# Mutating a minibinder against a protein dehydratase

The target is a protein dehydratase from Rhizobiaceae.

Target sequence: MKTGETFKTETLEVSSKDIIDFAALWDPQPFHLSAEAGKGTQFGGLIGSGLQSLCSMVKLGVESGFLTKNGIAGLSVENLRFRAPLRPEMVVYAEFEVKNARPSSKDPQRIIATLAATLKDVAGPTIITADLVNLYHNTEGV

Starting minibinder sequence: DDDELESIVDGLMSLSEEELRRFVREANSGPSRRVRVFVVVRVSPSDGRDILLIIIFLNLNGRLIIIFLFYPVRRRRRRSS

In silico complex, binder last:
Amino acid sequence: MKTGETFKTETLEVSSKDIIDFAALWDPQPFHLSAEAGKGTQFGGLIGSGLQSLCSMVKLGVESGFLTKNGIAGLSVENLRFRAPLRPEMVVYAEFEVKNARPSSKDPQRIIATLAATLKDVAGPTIITADLVNLYHNTEGV
Amino acid sequence: DDDELESIVDGLMSLSEEELRRFVREANSGPSRRVRVFVVVRVSPSDGRDILLIIIFLNLNGRLIIIFLFYPVRRRRRRSS
């Protein structure tokens, strides 16, 4: 991981079924479970949980290999902002930028990197933004 | 505080897959309010090892901390799947 390194993932199509299934387990609010319930709210229909948006962003990064190449874990998610609702039939992708990287004080053979991360719909809005603080193996000696 | 989070990660990553799955079940069903595990997903990145992606929500001193693990697992066999 180097400061300034960027990556853009492949896309993921979000279905109504995906939204309902996630919410049934993790965030069972009425507007996450049915379009009819959503029509009575400011959202105007079914929307996905904000937690689903976060999980989808991380999953896209993992599937691409970008987060997992020498990656150990995410230590924290900071400055998480919900910018727009996740809607059925959106086609989303993630973008990452390495904002900084520093040696781990616990283990000098590890790097802690802060990544600016976004989940975006191909047709327009940014859905969430966050700073991912991730732990990596340092495989490059000097 | 990064040191504390690294230590938590190391402890969890040292578990066997069976022990880790038990931890997830107990965290989600136990009386503790300090730990919730929301997502456990098997992911197949291009680099040859499947990853068990585990997303953990911690409440530490009224502060929400979100950790995710890239836990390596054996790749599924294609012929018999």

All structures here are computed models, so every effect on binding is a prediction and not a measurement.

## 1. p.Ile66Phe + p.Phe70Ile

The double mutant p.Ile66Phe + p.Phe70Ile ranks about level with the starting design, which remains the template, the best design so far and the basis for the next mutant.

Both positions lie on the binder's third strand. Ile66 rests against target Leu54 and Val77, and the larger Phe also reaches Val58. At position 70, Ile keeps the backbone hydrogen bond to target Ile72 and the contacts with Thr68, Gly71 and Ile72, but gives up Val62, Leu67 and Ala73. Elsewhere, binder Phe68 picks up target Ala73, and binder Val41 loses target Lys59. This mutant alone cannot show whether the mutations offset each other or are each harmless.

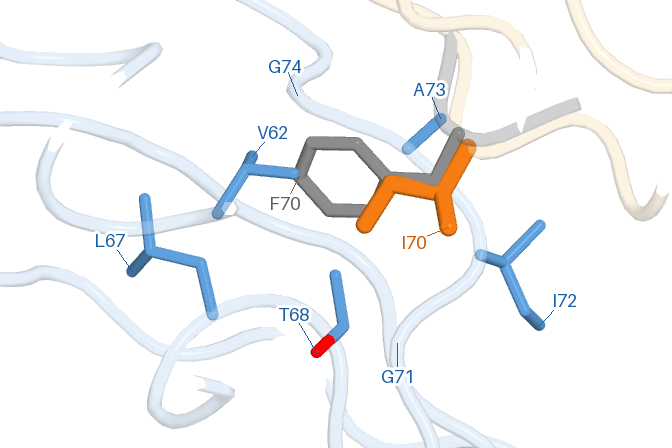
The p.Phe70Ile site, with the old side chain in gray, the new one in orange and target residues, including Val62, Thr68 and Ile72, in blue. Here and below, any dashes link polar atoms that lie close in one sampled model; some don't hold up in repeat predictions, and the text doesn't count them.

## 2. p.Glu6Asn

With p.Glu6Asn, the binder is predicted to bind far more weakly, and the template keeps Glu6.

From the first helix, Glu6 forms a salt bridge with target Arg110, hydrogen-bonds to Ser104 and lies against Lys106 and Leu135. Asn manages only a hydrogen bond to Arg110, and binder Val41 also loses touch with target Lys59. Being shorter and neutral, Asn probably lacks both the reach and the charge that suit this basic patch.

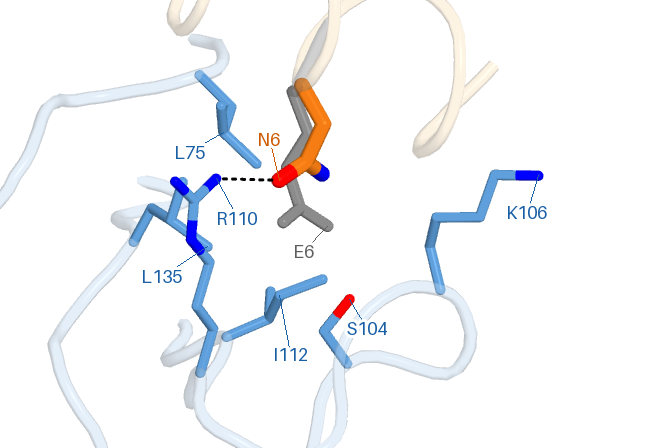
The p.Glu6Asn site beside target Ser104, Lys106, Arg110 and Leu135.

## 3. p.Ile67Leu

The mutation p.Ile67Leu leaves the ranking essentially unchanged and is not carried forward.

Ile67, on the third strand, only grazes target Gly74 and Leu75. Leu has the same size with its branch one carbon farther out, and it settles more fully against Leu75. That closer fit apparently adds too little to matter.

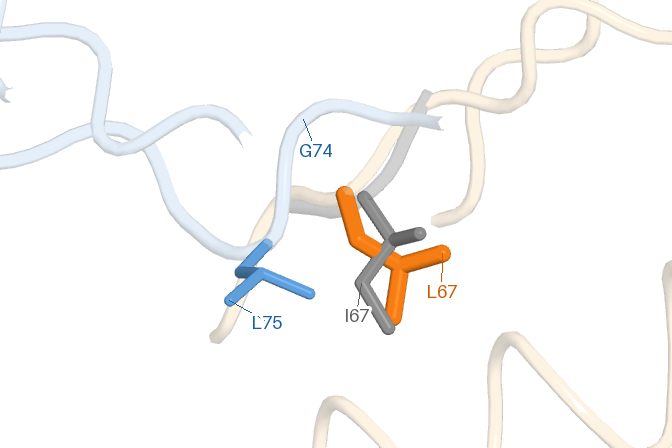
The p.Ile67Leu site with target Gly74 and Leu75.

## 4. p.Ile65Thr

Predicted binding is about the same with p.Ile65Thr, so the template stands.

This third-strand position skims target Leu75 and Ser76 whether it holds Ile or Thr. Both residues are beta-branched, a shape that suits strands, and with so little contact the change in polarity probably has little to act on.

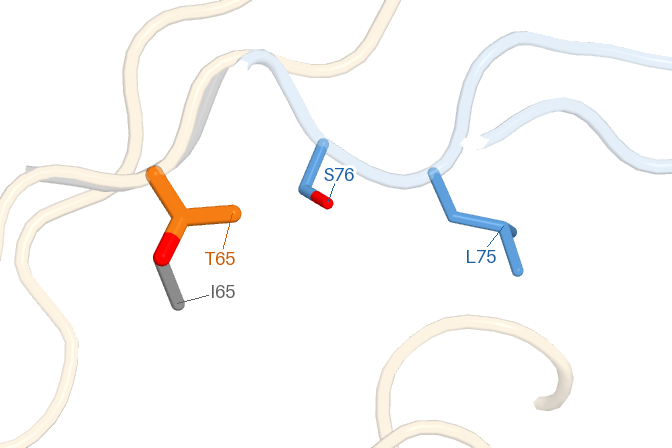
The p.Ile65Thr site near target Leu75 and Ser76.

## 5. p.Val9His

The p.Val9His mutant ranks far lower than the template and is dropped.

Val9, on the first helix, sits against target Ala73. With His in its place, the model cannot position the binder reliably, so there are no new contacts to interpret. One plausible reading is that a bulkier, polar ring does not fit where a small hydrophobic side chain meets the target strand.

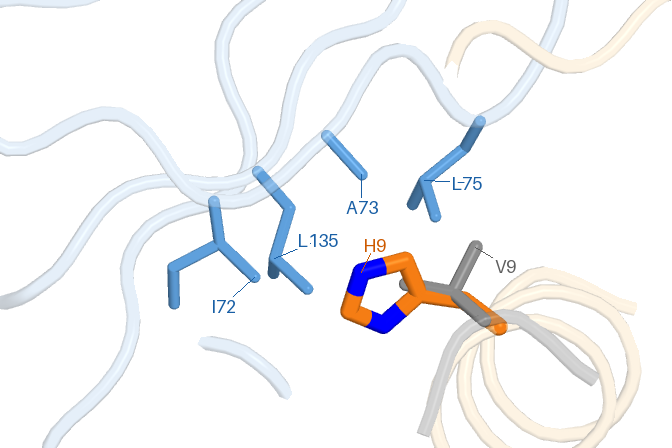
The p.Val9His site with target Ile72, Ala73, Leu75 and Leu135.

## 6. p.Phe70Asn

A binder carrying p.Phe70Asn is predicted to bind more weakly, and Phe70 stays.

Asn preserves the backbone hydrogen bond to target Ile72 but loses all of the Phe packing against Val62, Leu67, Thr68, Gly71, Ile72 and Ala73. Elsewhere, binder Ser46 gains a backbone hydrogen bond with target Glu63, while binder Val41 parts from target Lys59. Since Ile was tolerated here in the first mutant, the likely problem is a small polar amide facing a largely nonpolar patch.

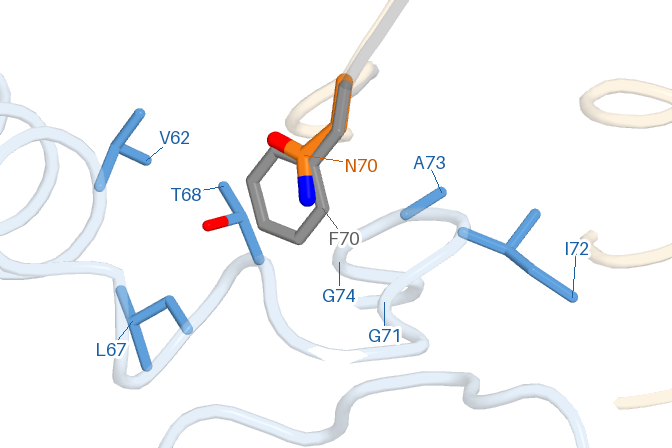
The p.Phe70Asn site among target Val62, Leu67, Thr68, Ile72 and Ala73.

## 7. p.Ile66Thr

The ranking hardly moves with p.Ile66Thr, and the template retains Ile66.

The smaller Thr still touches target Val77 but no longer reaches Leu54, while binder Phe38 gains a contact with target Phe22. Taken with the Phe in the first mutant, this suggests that position 66 accepts a range of sizes and that its contact with Leu54 is dispensable.

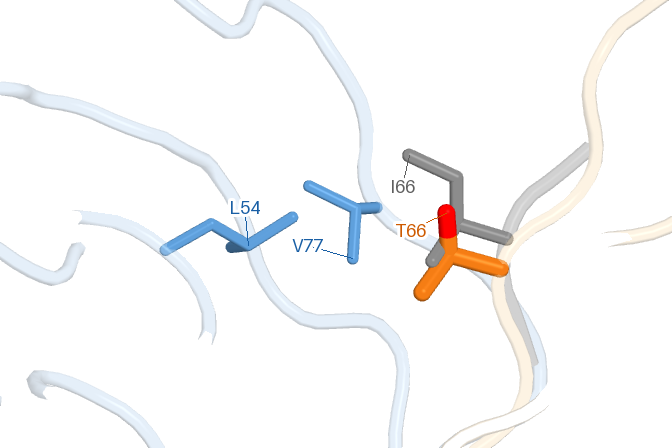
The p.Ile66Thr site with target Leu54 and Val77.

## 8. p.Leu5Met

The p.Leu5Met mutant is predicted to bind about as tightly as the template and is not adopted.

Leu5, on the first helix, leans on target Leu75, and Met does the same. A flexible hydrophobic chain of similar size seems to serve as well as the branched one.

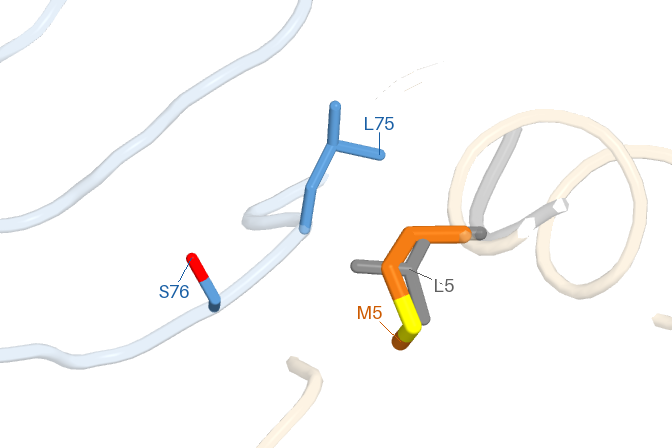
The p.Leu5Met site next to target Leu75 and Ser76.

## 9. p.Phe70Ile

On its own, p.Phe70Ile ranks on a par with the template, which keeps Phe70.

As in the double mutant, Ile holds on to target Thr68, Gly71 and Ile72, including the backbone hydrogen bond, and lets go of Val62, Leu67 and Ala73. It therefore needs no compensation from Phe66. The contrast with Asn suggests that position 70 needs some hydrophobic packing, though not necessarily from an aromatic ring.

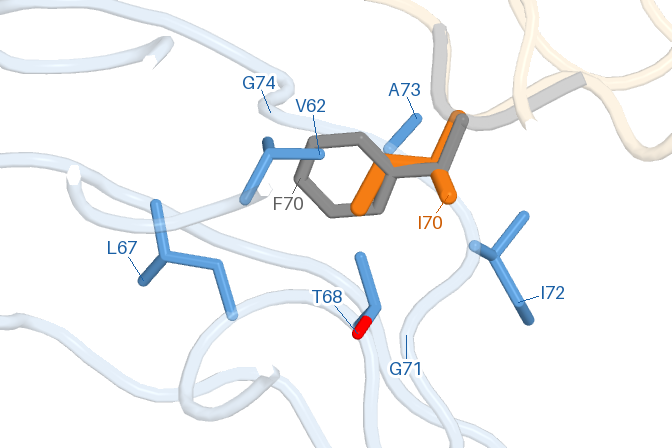
The p.Phe70Ile site with target Val62, Leu67, Thr68, Gly71 and Ile72.

## 10. p.Phe38Pro

With p.Phe38Pro, the design ranks higher and becomes the new template.

Phe38 sits in the loop just before the first strand, where it contacts target Trp26 and Leu51 and makes a backbone hydrogen bond to Trp26. Pro gives up that bond and Leu51, lying instead against Phe22 and Trp26. Binder Arg36 now also meets target Trp26, and binder Ile55 reaches target Val58.

Proline rings often stack well on aromatic side chains, and they restrict the backbone. Either property could help seat this loop, and the contacts do not separate the two.

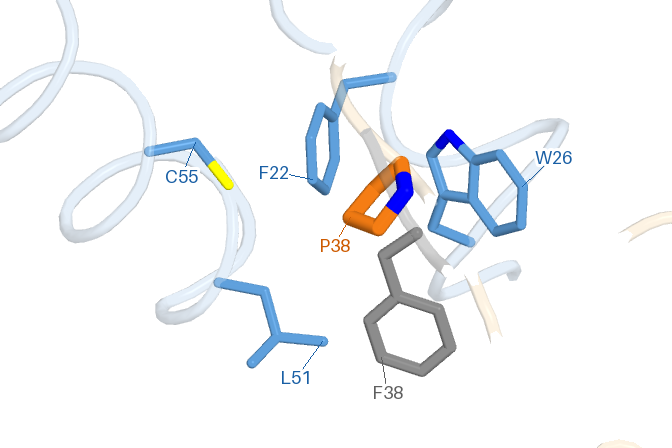
The p.Phe38Pro site with target Phe22, Trp26, Leu51 and Cys55.

## 11. p.Val41Glu

Adding p.Val41Glu gives a binder predicted to bind more tightly, so the template now carries Pro38 and Glu41.

On the first strand, Val41 offers target Lys59 only a nonpolar contact. Glu forms a salt bridge with the same lysine. It also brings a negative charge close to target Glu63, but the attraction to Lys59 appears to outweigh that repulsion.

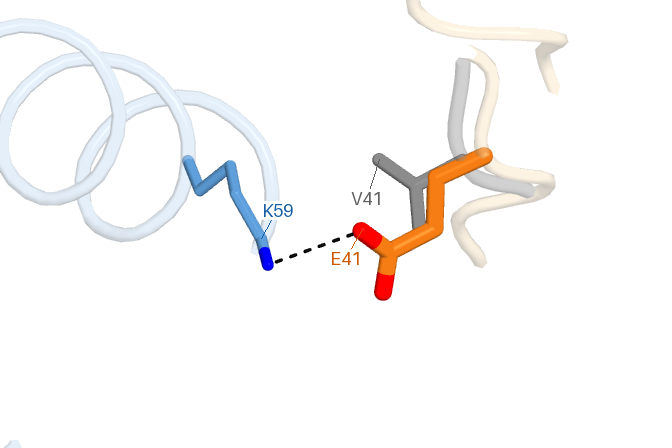
The p.Val41Glu site and target Lys59.

## 12. p.Ile65Thr

Made on the updated template, p.Ile65Thr again ranks about the same and is left out.

Ile and Thr each make only glancing contact with target Leu75. The mutations at binder positions 38 and 41 seem to have left this side chain at the margin of the interface.

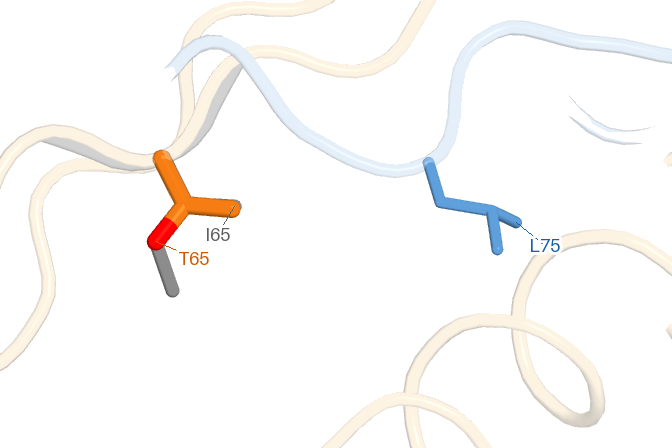
The p.Ile65Thr site beside target Leu75.

## 13. p.Pro38Arg

The p.Pro38Arg mutant is predicted to bind far more weakly than the template, so Pro38 is retained.

Arg still touches target Phe22 and Trp26, so the partners of this loop residue do not explain the drop. The differences lie along the binder's strands. Val39 loses target Cys55, Ile55 loses target Val58, and Leu53 trades target Lys59 for Val58. Meanwhile Val40 gains target Lys59, and Phe68 gains target Val77. Replacing a compact, rigid ring with a long, flexible, charged chain may change how the sheet sits on the target helix.

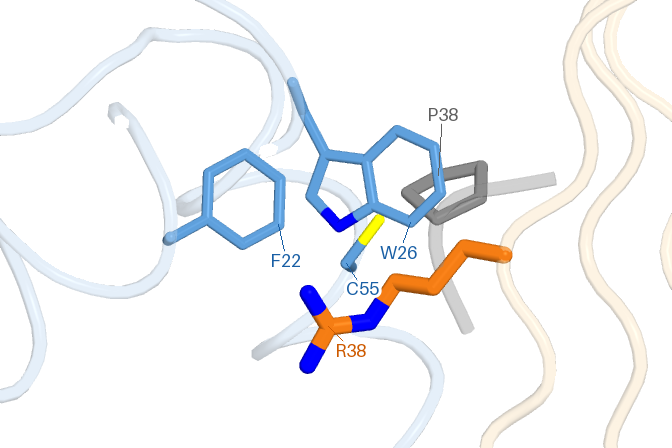
The p.Pro38Arg site with target Phe22, Trp26 and Cys55.

## 14. p.Leu53Val

After p.Leu53Val, the design ranks far lower, and the template keeps Leu53.

From the second strand, Leu53 spans target Lys59 and Val62, whereas the shorter Val reaches only Val62. Other contacts go too: binder Ser46 loses the hydrogen bonds that it makes in the template to the backbone of target Glu63 and Ser64, and binder Val9 loses target Leu75. Hydrophobicity alone seems insufficient here, and the length of Leu may help hold the wider interface in place.

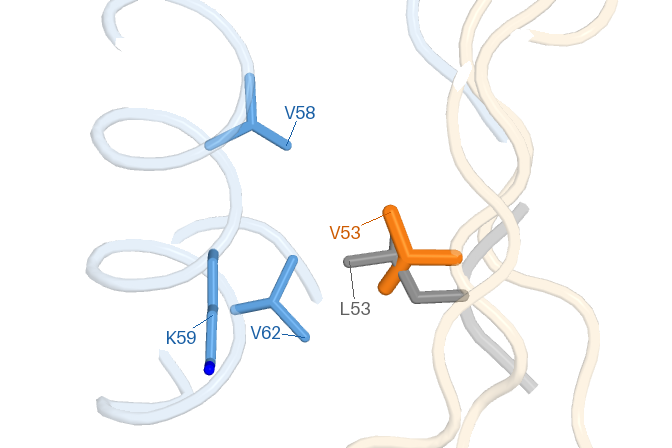
The p.Leu53Val site facing target Val58, Lys59 and Val62.

## 15. p.Pro45Thr + p.Ser46Gly

The pair p.Pro45Thr + p.Ser46Gly ranks higher, and both mutations enter the template.

Pro45, at the end of the first strand, only brushes target Val62, Glu63, Gly65 and Thr68, while Thr makes a definite contact with Thr68. In the following loop, Gly46 keeps the backbone hydrogen bond to target Glu63 but lacks the bond from Ser46 to the backbone of target Ser64. The neighboring binder residue, Asp47, now lies against target Gly65 and Thr68 and hydrogen-bonds to Thr68.

Removing a proline and adding a glycine both loosen the backbone, which may let this turn settle onto the target. Neither mutation is tested alone, so the gain belongs to the pair.

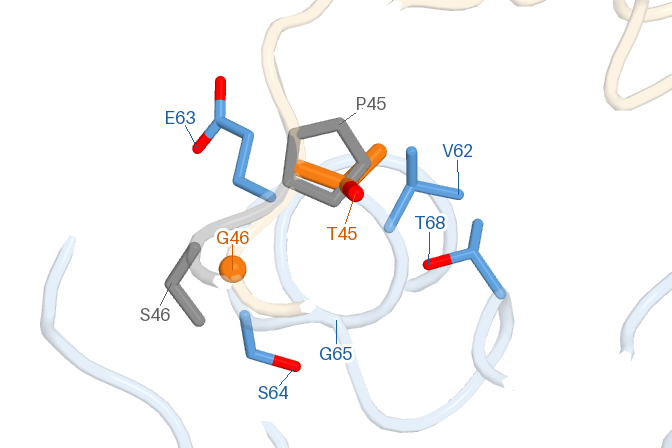
The p.Pro45Thr + p.Ser46Gly sites with target Val62, Glu63, Ser64, Gly65 and Thr68.

## 16. p.Arg79Ser

No appreciable change in predicted binding follows p.Arg79Ser, and the template stays as it is.

Position 79 lies in the binder's arginine-rich tail, where neither Arg nor Ser makes a lasting contact with the target. Removing one positive charge there probably has little bearing on the interface.

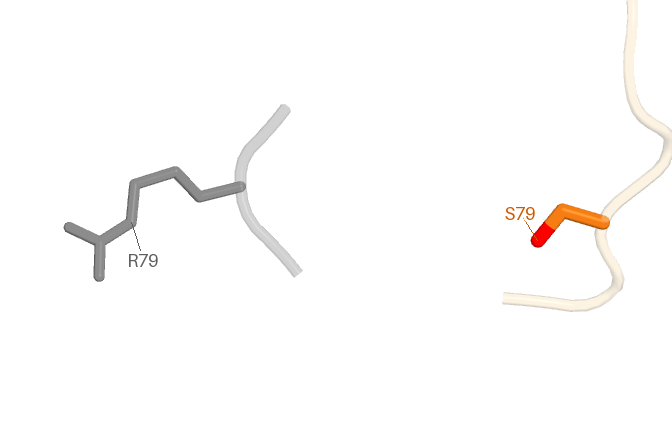
The p.Arg79Ser site, with the old binder laid onto the new pose and no target residue near enough to draw.

## The resulting design

The best design overall is mutant 15, which carries p.Phe38Pro + p.Val41Glu + p.Pro45Thr + p.Ser46Gly. It ranks far higher than the starting design, and its interface is modelled with confidence.

Final sequence: DDDELESIVDGLMSLSEEELRRFVREANSGPSRRVRVPVVERVSTGDGRDILLIIIFLNLNGRLIIIFLFYPVRRRRRRSS

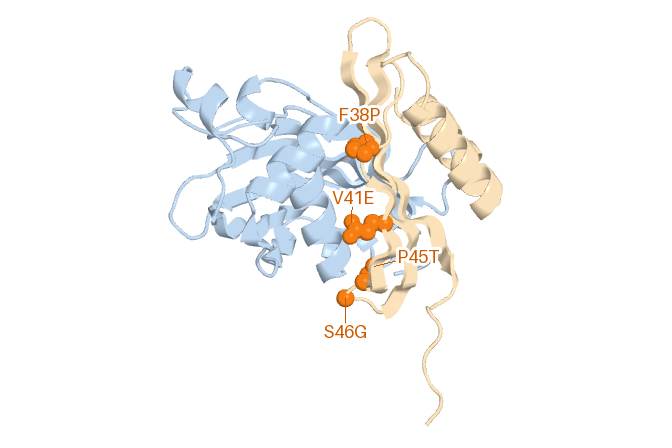
The whole final complex, with the target in pale blue, the binder in pale orange and the side chains that differ from the start as orange spheres.

## What this target wants from a binder

On the binder's first helix, the predictions favor acidic side chains facing the target's basic patch. Glu6 pairs with target Arg110, and shortening and neutralizing it is very costly. Binder Asp2 and Asp10, which are untested, add salt bridges to target Arg102 and to Lys106 and Arg110, respectively. Beside them, position 9 appears to need a small hydrophobe such as Val against target Ala73, while position 5 accepts Leu or Met.

Across the binder's sheet, the models favor hydrophobic side chains with enough reach: Leu at 53 against target Lys59 and Val62, and Phe or Ile at 70. Binder Phe68 and Phe70 also pair backbone to backbone with target Gly74 and Ile72. Position 41 does better with Glu, which complements the charge of target Lys59.

In and around the binder's loops, the preferred residues are Pro38 against target Phe22 and Trp26, and Thr45 together with Gly46, an arrangement in which Asp47 meets target Thr68.

The predictions argue against Asn at binder positions 6 or 70, His at 9, Arg at 38 and Val at 53. The substitutions tried at 5, 65, 66, 67 and 79 make little difference.